Designing an antibody against Pcc1 from Methanotorris

The target is Pcc1, from the archaeon Methanotorris, a small protein that serves as a subunit of the KEOPS tRNA-modifying complex. The binder is an antibody Fv, with a heavy chain (HC) and a light chain (LC). Residues are numbered sequentially along each chain shown.

Target sequence: MKVRFKMNIPSKEEICESLKVDNTSEGIIIKVNCKQNNMEVYIETHSIGSLKNALDDLFVNYSMGESIVKIARD

Starting HC and LC: VH: QVQLQQSGAELVRPGTSVKVSCKASGYDFTIKLMQWIKQRPGQGLEWIGVILPFDNSPDYNANFKGKATLTADKSSSIVYMQLSSLTSDDSAVYFCARAGDGDLGGLVYWGQGTTLTVSS VL: DVVMTQTPLSLPVSLGDQASISCSSSQSLLDSKGDNQLHWYLQKPGQSPKLLIYKASNRASGVPDRFSGSGSGTYFTLKISRVEAEDLGVYFCSQDNTVPPTFGGGTKLEIK

Predicted complex (target, then binder):
């Protein structure tokens, strides 16, 4: 049984491109595609723990990217 | 600190619907999975499903598809679970729960539980 | 679904005794990173479950060192070296290595 999450995140192109991945490893699929100031995220995994870890990692890196871009503008 | 506060006990009639809430505080509600667990009196625990509040992305145990509907309201930091077509088998305590941060496994944060009694 | 089987169903003890609870799974709970996705909870009457042990052997924050977990793959054990009154209640093992997550039927730790 698999868990599938699809989401769209409004994102500056710079941040999305720094996070862009297409990764299939050990029963986990993570795809991040960048389209017109949107980050499309697809995650497929067999466990809640793997999904949690993938999402936590993505959102930590996204938050870091947002902070770096903000500092560069100031 | 992380807190999950659930709505109060419900006494309802068969064939109706009920909506149980779980209000989260102390963390970024939108980016953490919220899980729901059923416990019938004197029985074990059943996983109902999970939701990512970021964009209302739920997934369900096959046993609860059509029975449970999970939604999230980002503005209030509340996850809702609606149970439909209620029968006596739906009488139980329902918990919302969240995993810990980092490498922690298991469900670290639990709501206090919501008792549902379906009575004819 | 992964079947989780706990023994015993009831465990009467005297305070100060050692207690041992077993949990087996119908599939290996060892994930690709080498972690056993097996967790132990204690539920006291009228309360929510509380995480005691995660990933087979790691104590959750604030859990006394008299609790220890061991095992790998399909067989796991929770031990309490000296039972105290606050330890009484129902213990559950749980797996979340495979969706849906599943729970053991519980072991009631109670006074003789």
């Amino acid at each position: 049984m698999k868990v599938r999450f699809k989401m769209n995140i409004p994102s500056k192109e710079e941040i999305c491109e720094s996070l862009k991945v297409d990764n299939t490893s050990e029963g986990i699929i993570i795809k991040v595609n960048c389209k017109q100031n949107n980050m499309e995220v697809y995650i497929e995994t067999h466990s809640i723990g793997s999904l949690k870890n993938a999402l936590d990692d993505l959102f930590v890196n996204y938050s870091m990217g947002e902070s770096i871009v903000k500092i560069a503008r100031d | 600190q992380v807190q999950l506060q659930q709505s109060g006990a419900e006494l309802v009639r068969p064939g109706t619907s009920v909506k149980v809430s779980c209000k989260a505080s102390g963390y970024d509600f939108t980016i953490k999975l919220m899980q729901w667990i059923k416990q019938r009196p004197g029985q074990g625990l059943e996983w109902i499903g999970v939701i990512l509040p970021f964009d209302n992305s739920p997934d369900y145990n096959a046993n609860f598809k059509g029975k449970a509907t999970l939604t999230a309201d980002k503005s209030s930091s509340i996850v809702y679970m609606q149970l439909s077509s209620l029968t006596s088998d739906d009488s139980a305590v329902y918990f919302c729960a969240r995993a810990g941060d980092g490498d922690l496994g298991g469900l670290v944060y639990w709501g206090q539980g919501t008792t549902l009694t379906v009575s004819s | 679904d992964v079947v989780m089987t706990q023994t015993p169903l009831s465990l009467p003890v005297s305070l100060g005794d050692q207690a041992s609870i077993s949990c087996s799974s119908s599939q290996s709970l060892l994930d690709s990173k080498g972690d056993n996705q097996l967790h132990w909870y204690l539920q006291k009457p009228g309360q929510s479950p509380k995480l005691l042990i995660y990933k087979a052997s790691n104590r959750a924050s604030g859990v006394p060192d008299r609790f220890s977990g061991s095992g790998s793959g399909t067989y796991f054990t929770l031990k309490i070296s000296r039972v105290e009154a606050e330890d009484l209640g129902v213990y559950f093992c749980s797996q979340d290595n495979t969706v849906p997550p599943t729970f053991g039927g519980g072991t009631k730790l109670e006074i003789k």

All structures and all binding effects described here are computed predictions, not measurements.

In the starting pose, HC does most of the work. It covers a target strand running from Val3 to Ile9 and a helical face that includes Ile48, Lys52, Leu55, Asp56 and Phe59. HC Leu33, Val50 and Leu52 form an oily centre against target Phe5, Ile48 and Leu55, with HC Phe54 reaching Ile9 and Phe59. At the rim, HC Lys32 forms a salt bridge with target Asp56. LC Val99 sits over Met1, Val3 and the His46–Ile48 stretch, pairing backbone to backbone with His46. This starting design is the first parent.

The first design carries the mutations HC Ser57Gly and LC Ser32Asn. It is expected to bind about as well as the parent, which is kept. HC Ser57 rests on target Phe5, and glycine, with no side chain, only grazes it. LC Ser32 hydrogen-bonds to target Glu26, while asparagine makes only slight contact there. Both sites lie at the edge, which may be why these losses cost little.

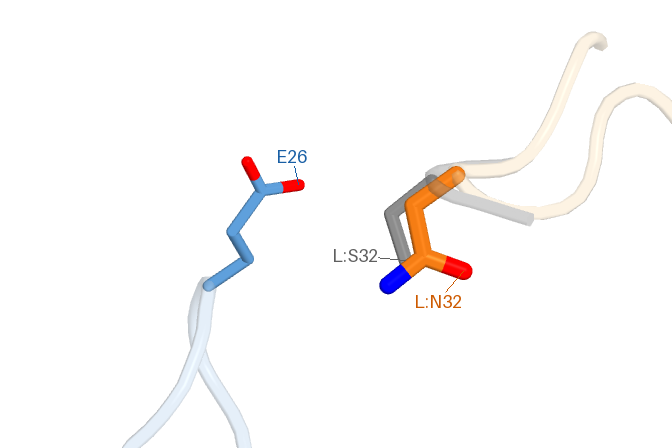
LC Ser32Asn near target Glu26, with the old side chain gray, the new one orange and the target blue. Dashes in these pictures mark polar contacts in a single prediction; the text goes by what most predictions agree on, which may be fewer bonds.

The next design combines HC Ala99Leu with LC Thr98Val. It outperforms the parent in silico and becomes the new parent. HC Ala99 touches only target Lys52; leucine also reaches Ile48, and its larger nonpolar surface plausibly helps. LC residue 98 stays loosely placed near His46 and Ser47 either way. The two changes are not separated, so neither earns the credit alone.

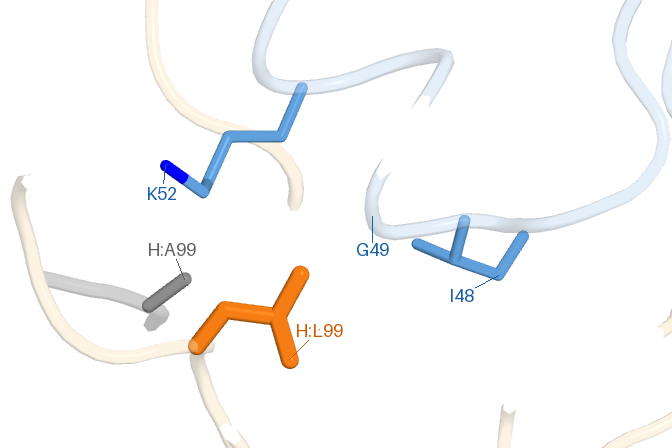
HC Ala99Leu beside target Ile48, Gly49 and Lys52.

HC Gly102Tyr is tested alone. By the model, this design is far less likely to bind than the parent, which stays. In the parent, the backbone of Gly102 hydrogen-bonds to target Lys52. With tyrosine, the model finds no placement it trusts. The likely reason is size: a bulky ring is added where there was no side chain at all.

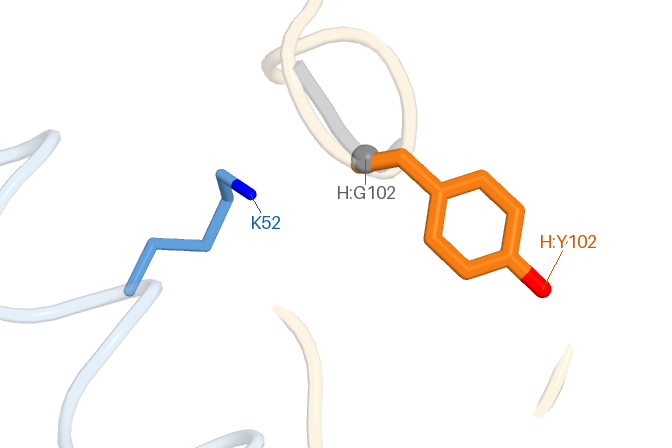
HC Gly102Tyr, laid onto the earlier design's pose, near target Lys52.

Three mutations come together in the following design: HC Leu33Gln, HC Asp55Phe and LC Asp96Tyr. It is expected to be a far weaker binder, and the parent stands. HC Leu33 is buried against target Phe5, Leu51, Lys52 and Leu55; HC Asp55 lies on Met7 and hydrogen-bonds to the backbone of Asn8; LC Asp96 is marginal, near Ser47. The variant has no reliable pose. Polar glutamine in an oily pocket is a plausible cause, but the trio cannot be untangled.

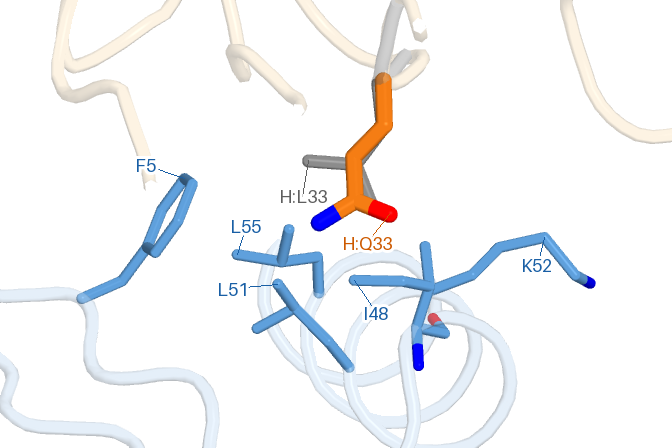
HC Leu33Gln, laid onto the earlier design's pose, with target Phe5, Ile48, Leu51, Lys52 and Leu55.

HC Asp55Ala is a single mutation. This design is more likely to bind than the parent, by the model, and replaces it. The gain comes despite a loss: alanine still rests on target Met7 but gives up aspartate's hydrogen bond to the backbone of Asn8. The contacts alone do not explain the improvement. One inference is that removing a charge from beside oily Met7 is worth more than the bond.

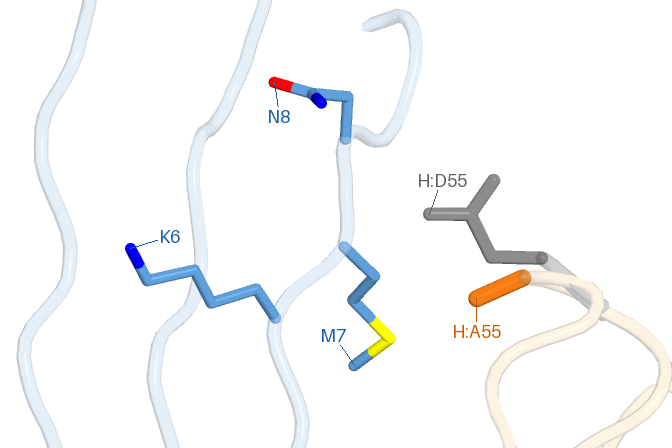
HC Asp55Ala beside target Lys6, Met7 and Asn8.

Another trio follows: HC Ile31Arg, HC Ser57Thr and HC Pro58Ala. The design is expected to be a stronger binder than the parent, and all three mutations are carried forward. HC Ile31 sits on target Phe59; arginine keeps that contact and adds a hydrogen bond to Ser63. HC Thr57 packs against Phe5 more firmly than serine did and hydrogen-bonds to the backbone of Lys6. Residue 58 stays marginal. Added polar contacts that keep the oily ones may explain the gain, though no single mutation can claim it.

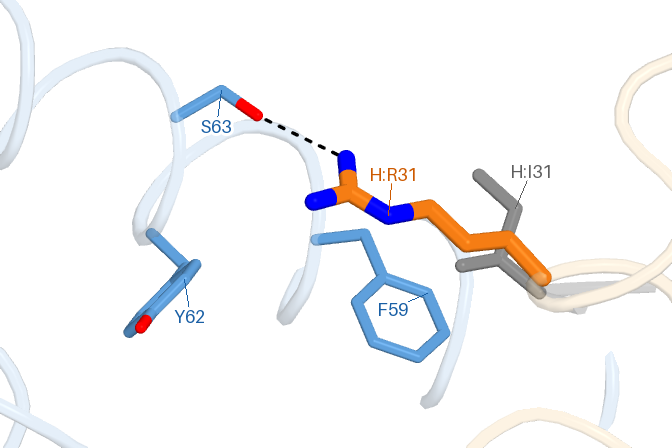
HC Ile31Arg near target Phe59, Tyr62 and Ser63.

HC Val50Arg is made by itself. It badly underperforms the parent in silico and is dropped. HC Val50 is a compact nonpolar residue pressed against target Phe5 and Ile48. With arginine, the predicted complex loses its definition. A long, charged side chain is probably too large and too polar for this greasy spot.

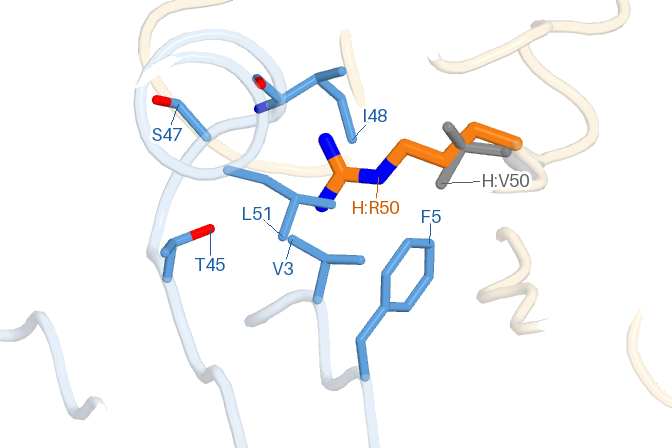
HC Val50Arg, laid onto the earlier design's pose, with target Val3, Phe5, Thr45, Ser47, Ile48 and Leu51.

The next pair is HC Ala55Ile and LC Val98Glu. This design is expected to be a weaker binder, so the parent is retained. HC Ile55 keeps target Met7 and gains Phe5, yet HC Val50 loses its contact with Phe5 and HC Leu52 loses Met7. The extra bulk may simply displace its neighbours. LC Glu98 remains loosely placed near His46 and Ser47, and its share of the loss is unknown.

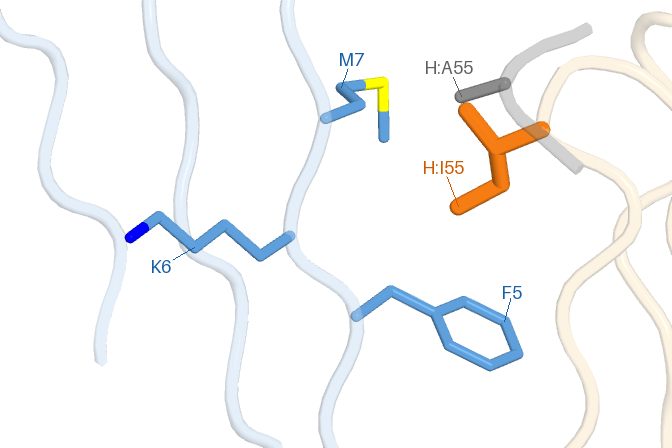
HC Ala55Ile near target Phe5, Lys6 and Met7.

HC Thr57Leu, HC Asp59Val and HC Gly100Asp are tried together. By the model, the result is less likely to bind than the parent, which remains. HC Leu57 packs on target Phe5 and Met7 but lacks threonine's hydrogen bond to the Lys6 backbone. HC Val59 moves from Val3 to Phe5 and loses aspartate's hydrogen bond to the Arg4 backbone. New polar contacts to Lys52 and Asn53 arise elsewhere without rescuing the design. Losing both side-chain bonds to the strand is a reasonable explanation.

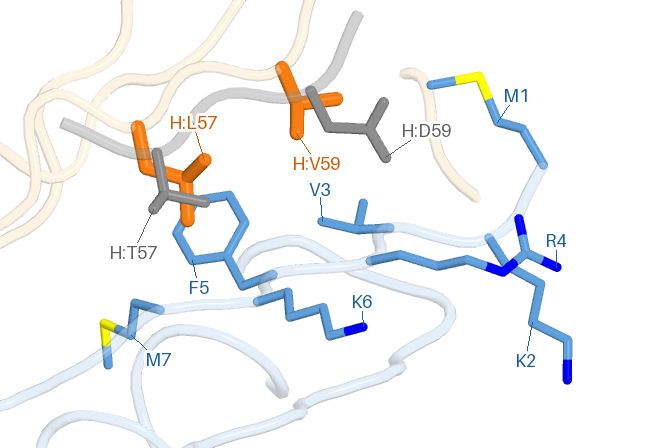
HC Asp59Val and HC Thr57Leu along target residues Met1 to Met7.

HC Ile51Val is paired with HC Leu52Gln. The design is expected to bind far more weakly than the parent and is set aside. HC Ile51 only brushes target Phe5, whereas HC Leu52 is buried among Phe5, Met7, Leu55 and Phe59. The model no longer commits to a binding pose. Polar glutamine amid those nonpolar side chains is the likelier culprit, since valine closely resembles isoleucine.

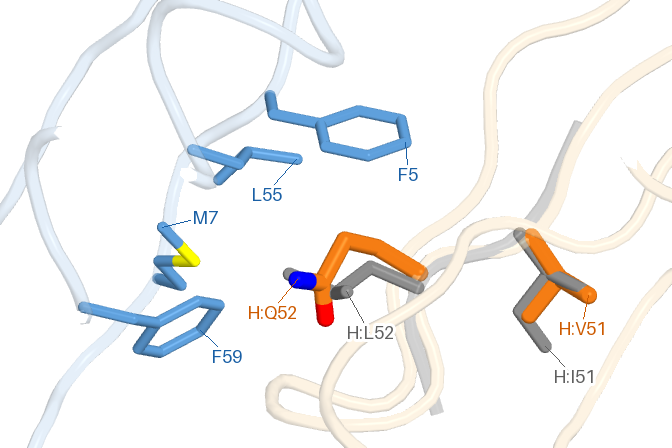
HC Leu52Gln and HC Ile51Val, laid onto the earlier design's pose, with target Phe5, Met7, Leu55 and Phe59.

HC Phe54Leu comes with LC Gln37Asn. This design outperforms its parent in silico and takes its place. HC Leu54 keeps both of phenylalanine's partners, target Ile9 and Phe59, and LC residue 37 has no lasting contact before or after. The contact list therefore does not account for the gain; a smaller nonpolar side chain may fit better here.

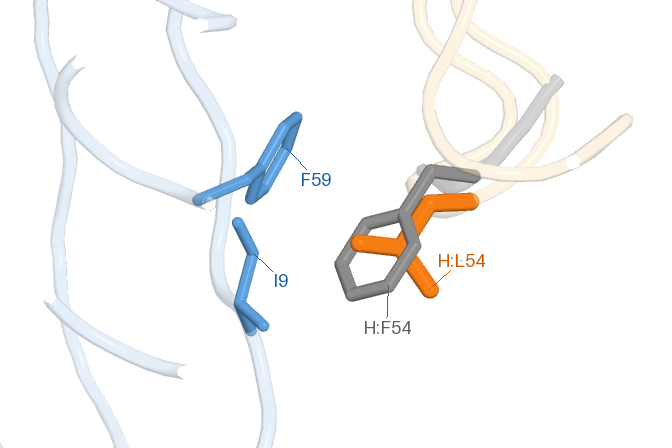
HC Phe54Leu between target Ile9 and Phe59.

HC Leu52Glu, HC Thr57Ser and LC Ser32Ile make up the next design. It is far less likely to bind than the parent, by the model, and goes no further. HC Leu52 fills the oily centre, HC Thr57 now covers target Phe5 and Met7, and LC Ser32 lies loosely by Glu26. None of the replacements can be placed with confidence. A negative charge at residue 52, among nonpolar neighbours, is the most plausible problem, though it is not isolated.

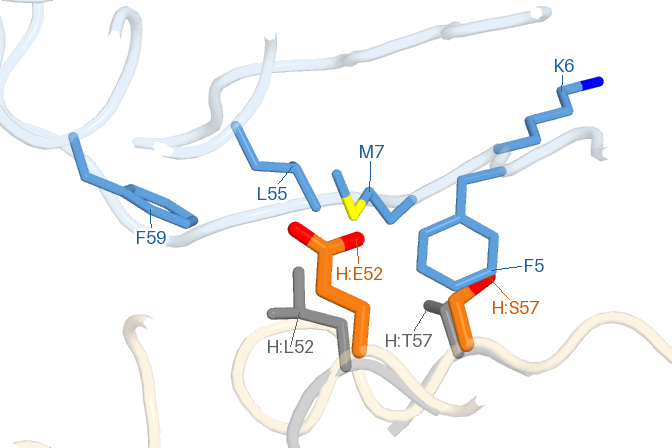
HC Leu52Glu and HC Thr57Ser, laid onto the earlier design's pose, with target Phe5, Lys6, Met7, Leu55 and Phe59.

HC Ala58Arg and HC Asp59Met are introduced together. The design is expected to be a much weaker binder, leaving the parent in place. HC Arg58 finds no lasting partner. HC Met59 still touches target Val3 but loses Phe5 and the hydrogen bond to the Arg4 backbone. The whole pose shifts, and HC Gln35, Val50 and Leu52 each lose a contact. Methionine cannot replace aspartate's polar role, which may contribute.

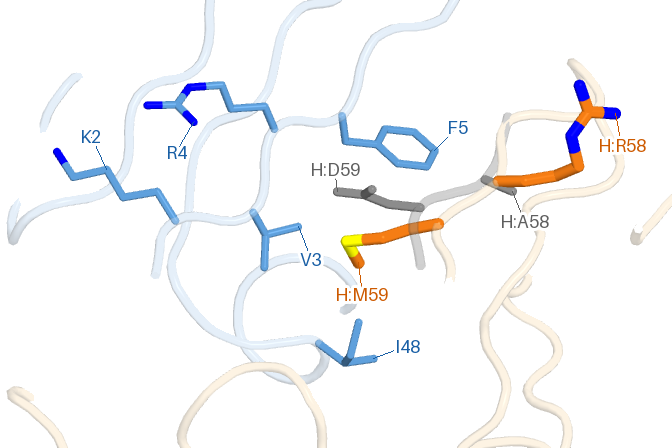
HC Asp59Met and HC Ala58Arg near target Lys2, Val3, Arg4, Phe5 and Ile48.

The mutations HC Thr57Glu and LC Pro101Leu form the next design. It underperforms the parent in silico, and the parent is kept. HC Glu57 stays on target Phe5 and hydrogen-bonds to the Lys6 backbone, but it gives up Met7. HC Trp47 gains Met1, while LC residue 101 barely meets Ile48 in either form. Placing a charge beside oily residues may cost more than the new bond returns.

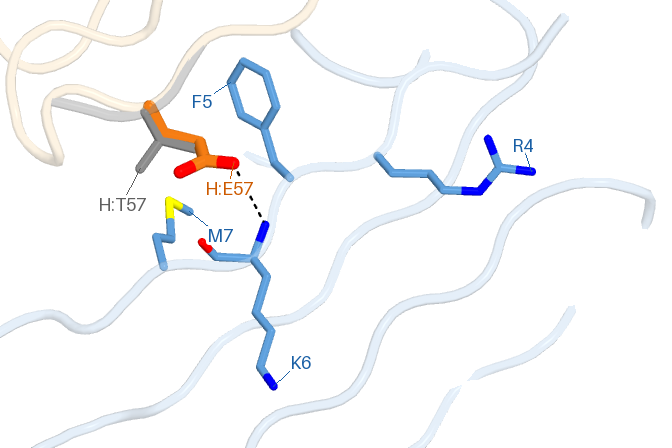
HC Thr57Glu near target Arg4, Phe5, Lys6 and Met7.

HC Leu33Thr, HC Leu52Glu and HC Asp59Asn are combined. By the model, this design is far less likely to bind, and the parent holds. Two leucines from the oily centre are replaced by polar residues, one of them charged, while HC Asp59 had joined target Val3 and Phe5 to a bond with the Arg4 backbone. No dependable pose emerges. Loss of nonpolar surface at the centre is the simplest inference, and the effect of asparagine stays hidden.

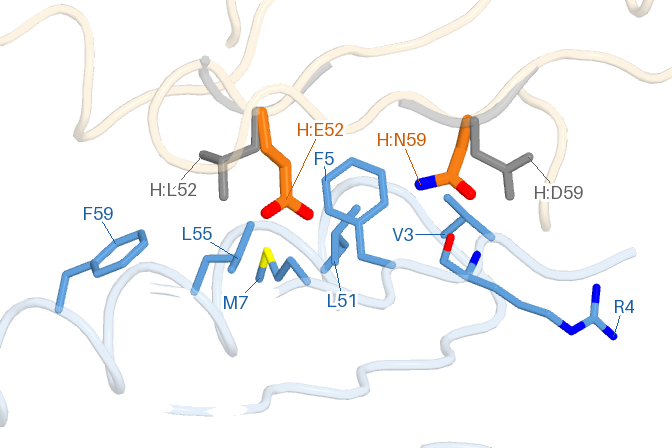
HC Asp59Asn and HC Leu52Glu, laid onto the earlier design's pose, with target Val3, Arg4, Phe5, Met7, Leu51, Leu55 and Phe59.

The next trio is HC Leu52Tyr, HC Gly102Met and LC Asp96Ser. It is expected to be a far weaker binder than the parent, which is unchanged. Tyrosine is larger than the leucine enclosed by target Phe5, Met7, Leu55 and Phe59, and methionine adds a side chain where Gly102 meets Lys52 through its backbone. The interface cannot be modelled with confidence. Excess bulk at either HC site could be responsible.

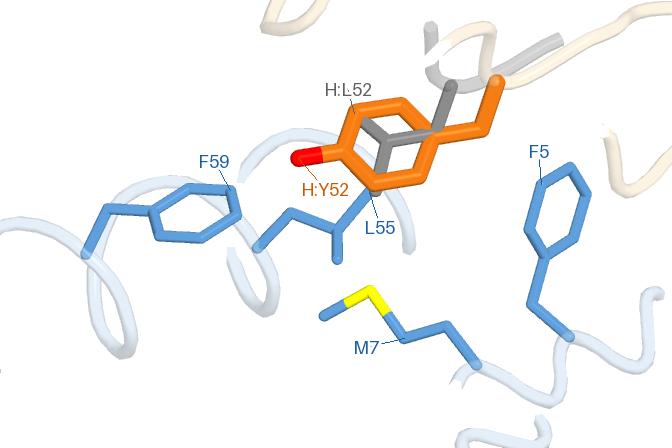
HC Leu52Tyr near target Phe5, Met7, Leu55 and Phe59.

HC Leu54Ser is joined by LC Asn97Tyr. The design falls far below the parent in silico and is rejected. HC Leu54 packs on target Ile9 and Phe59; LC Asn97 only skims His46 and Ser47. The variant's position on the target is left uncertain. Small, polar serine offers little to two nonpolar partners, a likely but unproven cause given the tyrosine alongside.

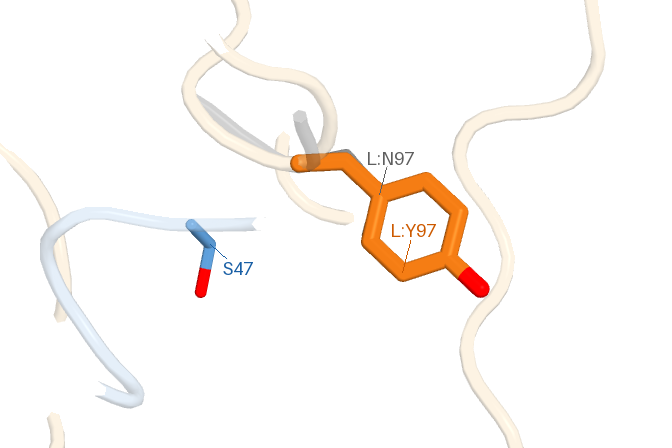
LC Asn97Tyr, laid onto the earlier design's pose, near target Ser47.

HC Gln35Ser, HC Leu54Trp and LC Ser32Tyr are made together. This design is expected to be a weaker binder than the parent, which is retained. HC Ser35 loses contact with target Ile48. HC Trp54 still reaches Ile9 and Phe59, and LC Tyr32 packs against Glu26, so contact is gained as well as lost. Shorter serine leaving Ile48 uncovered may matter, but the contacts do not settle it.

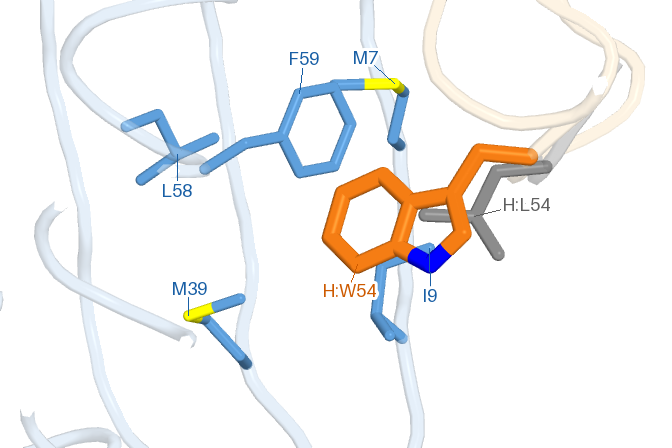
HC Leu54Trp near target Met7, Ile9, Met39, Leu58 and Phe59.

The best design is therefore the parent that took on HC Phe54Leu and LC Gln37Asn, together with the earlier accepted mutations. It is predicted to be a far stronger binder than the starting design, with a confidently modelled interface.

Final HC and LC: VH: QVQLQQSGAELVRPGTSVKVSCKASGYDFTRKLMQWIKQRPGQGLEWIGVILPLANTADYNANFKGKATLTADKSSSIVYMQLSSLTSDDSAVYFCARLGDGDLGGLVYWGQGTTLTVSS VL: DVVMTQTPLSLPVSLGDQASISCSSSQSLLDSKGDNNLHWYLQKPGQSPKLLIYKASNRASGVPDRFSGSGSGTYFTLKISRVEAEDLGVYFCSQDNVVPPTFGGGTKLEIK

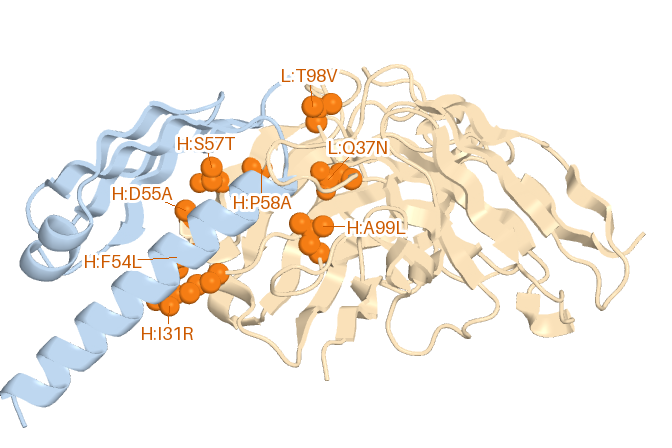
The whole final complex, with the target pale blue, the binder pale orange and the side chains that differ from the start as orange spheres.

For this target, the predictions favor an HC-led interface with a nonpolar centre. HC residues 33, 50 and 52 face Phe5 and its oily neighbours, and the designs favor keeping Leu33, Val50 and Leu52. Arginine at 50 fails by itself; the polar replacements at 33 and 52, and tyrosine at 52, fail only in combinations. At HC 54, a mid-sized nonpolar residue suits Ile9 and Phe59: leucine appears in a better design, serine and tryptophan in worse ones. At HC 55, small, uncharged alanine is favored beside Met7, with clear support from a single mutation.

Around this centre, the predictions favor polar groups that reach the target without giving up nonpolar contact. HC Arg31 near Phe59 and Ser63, and HC Thr57 near Phe5 and Met7, fit that pattern, though they arrived together. HC Asp59 is best kept for its bond to the Arg4 backbone, since every design that replaces it is worse, always with other changes present. HC Gly102 should stay glycine beside Lys52, and HC Leu99 is a reasonable choice against Ile48. On LC, Val99 anchors the contact with His46 and is never varied, while changes at LC 32, near Glu26, bring no demonstrated benefit. Above all, avoid charge or excess bulk in the centre, and do not assume that one more hydrogen bond will repay a poor fit.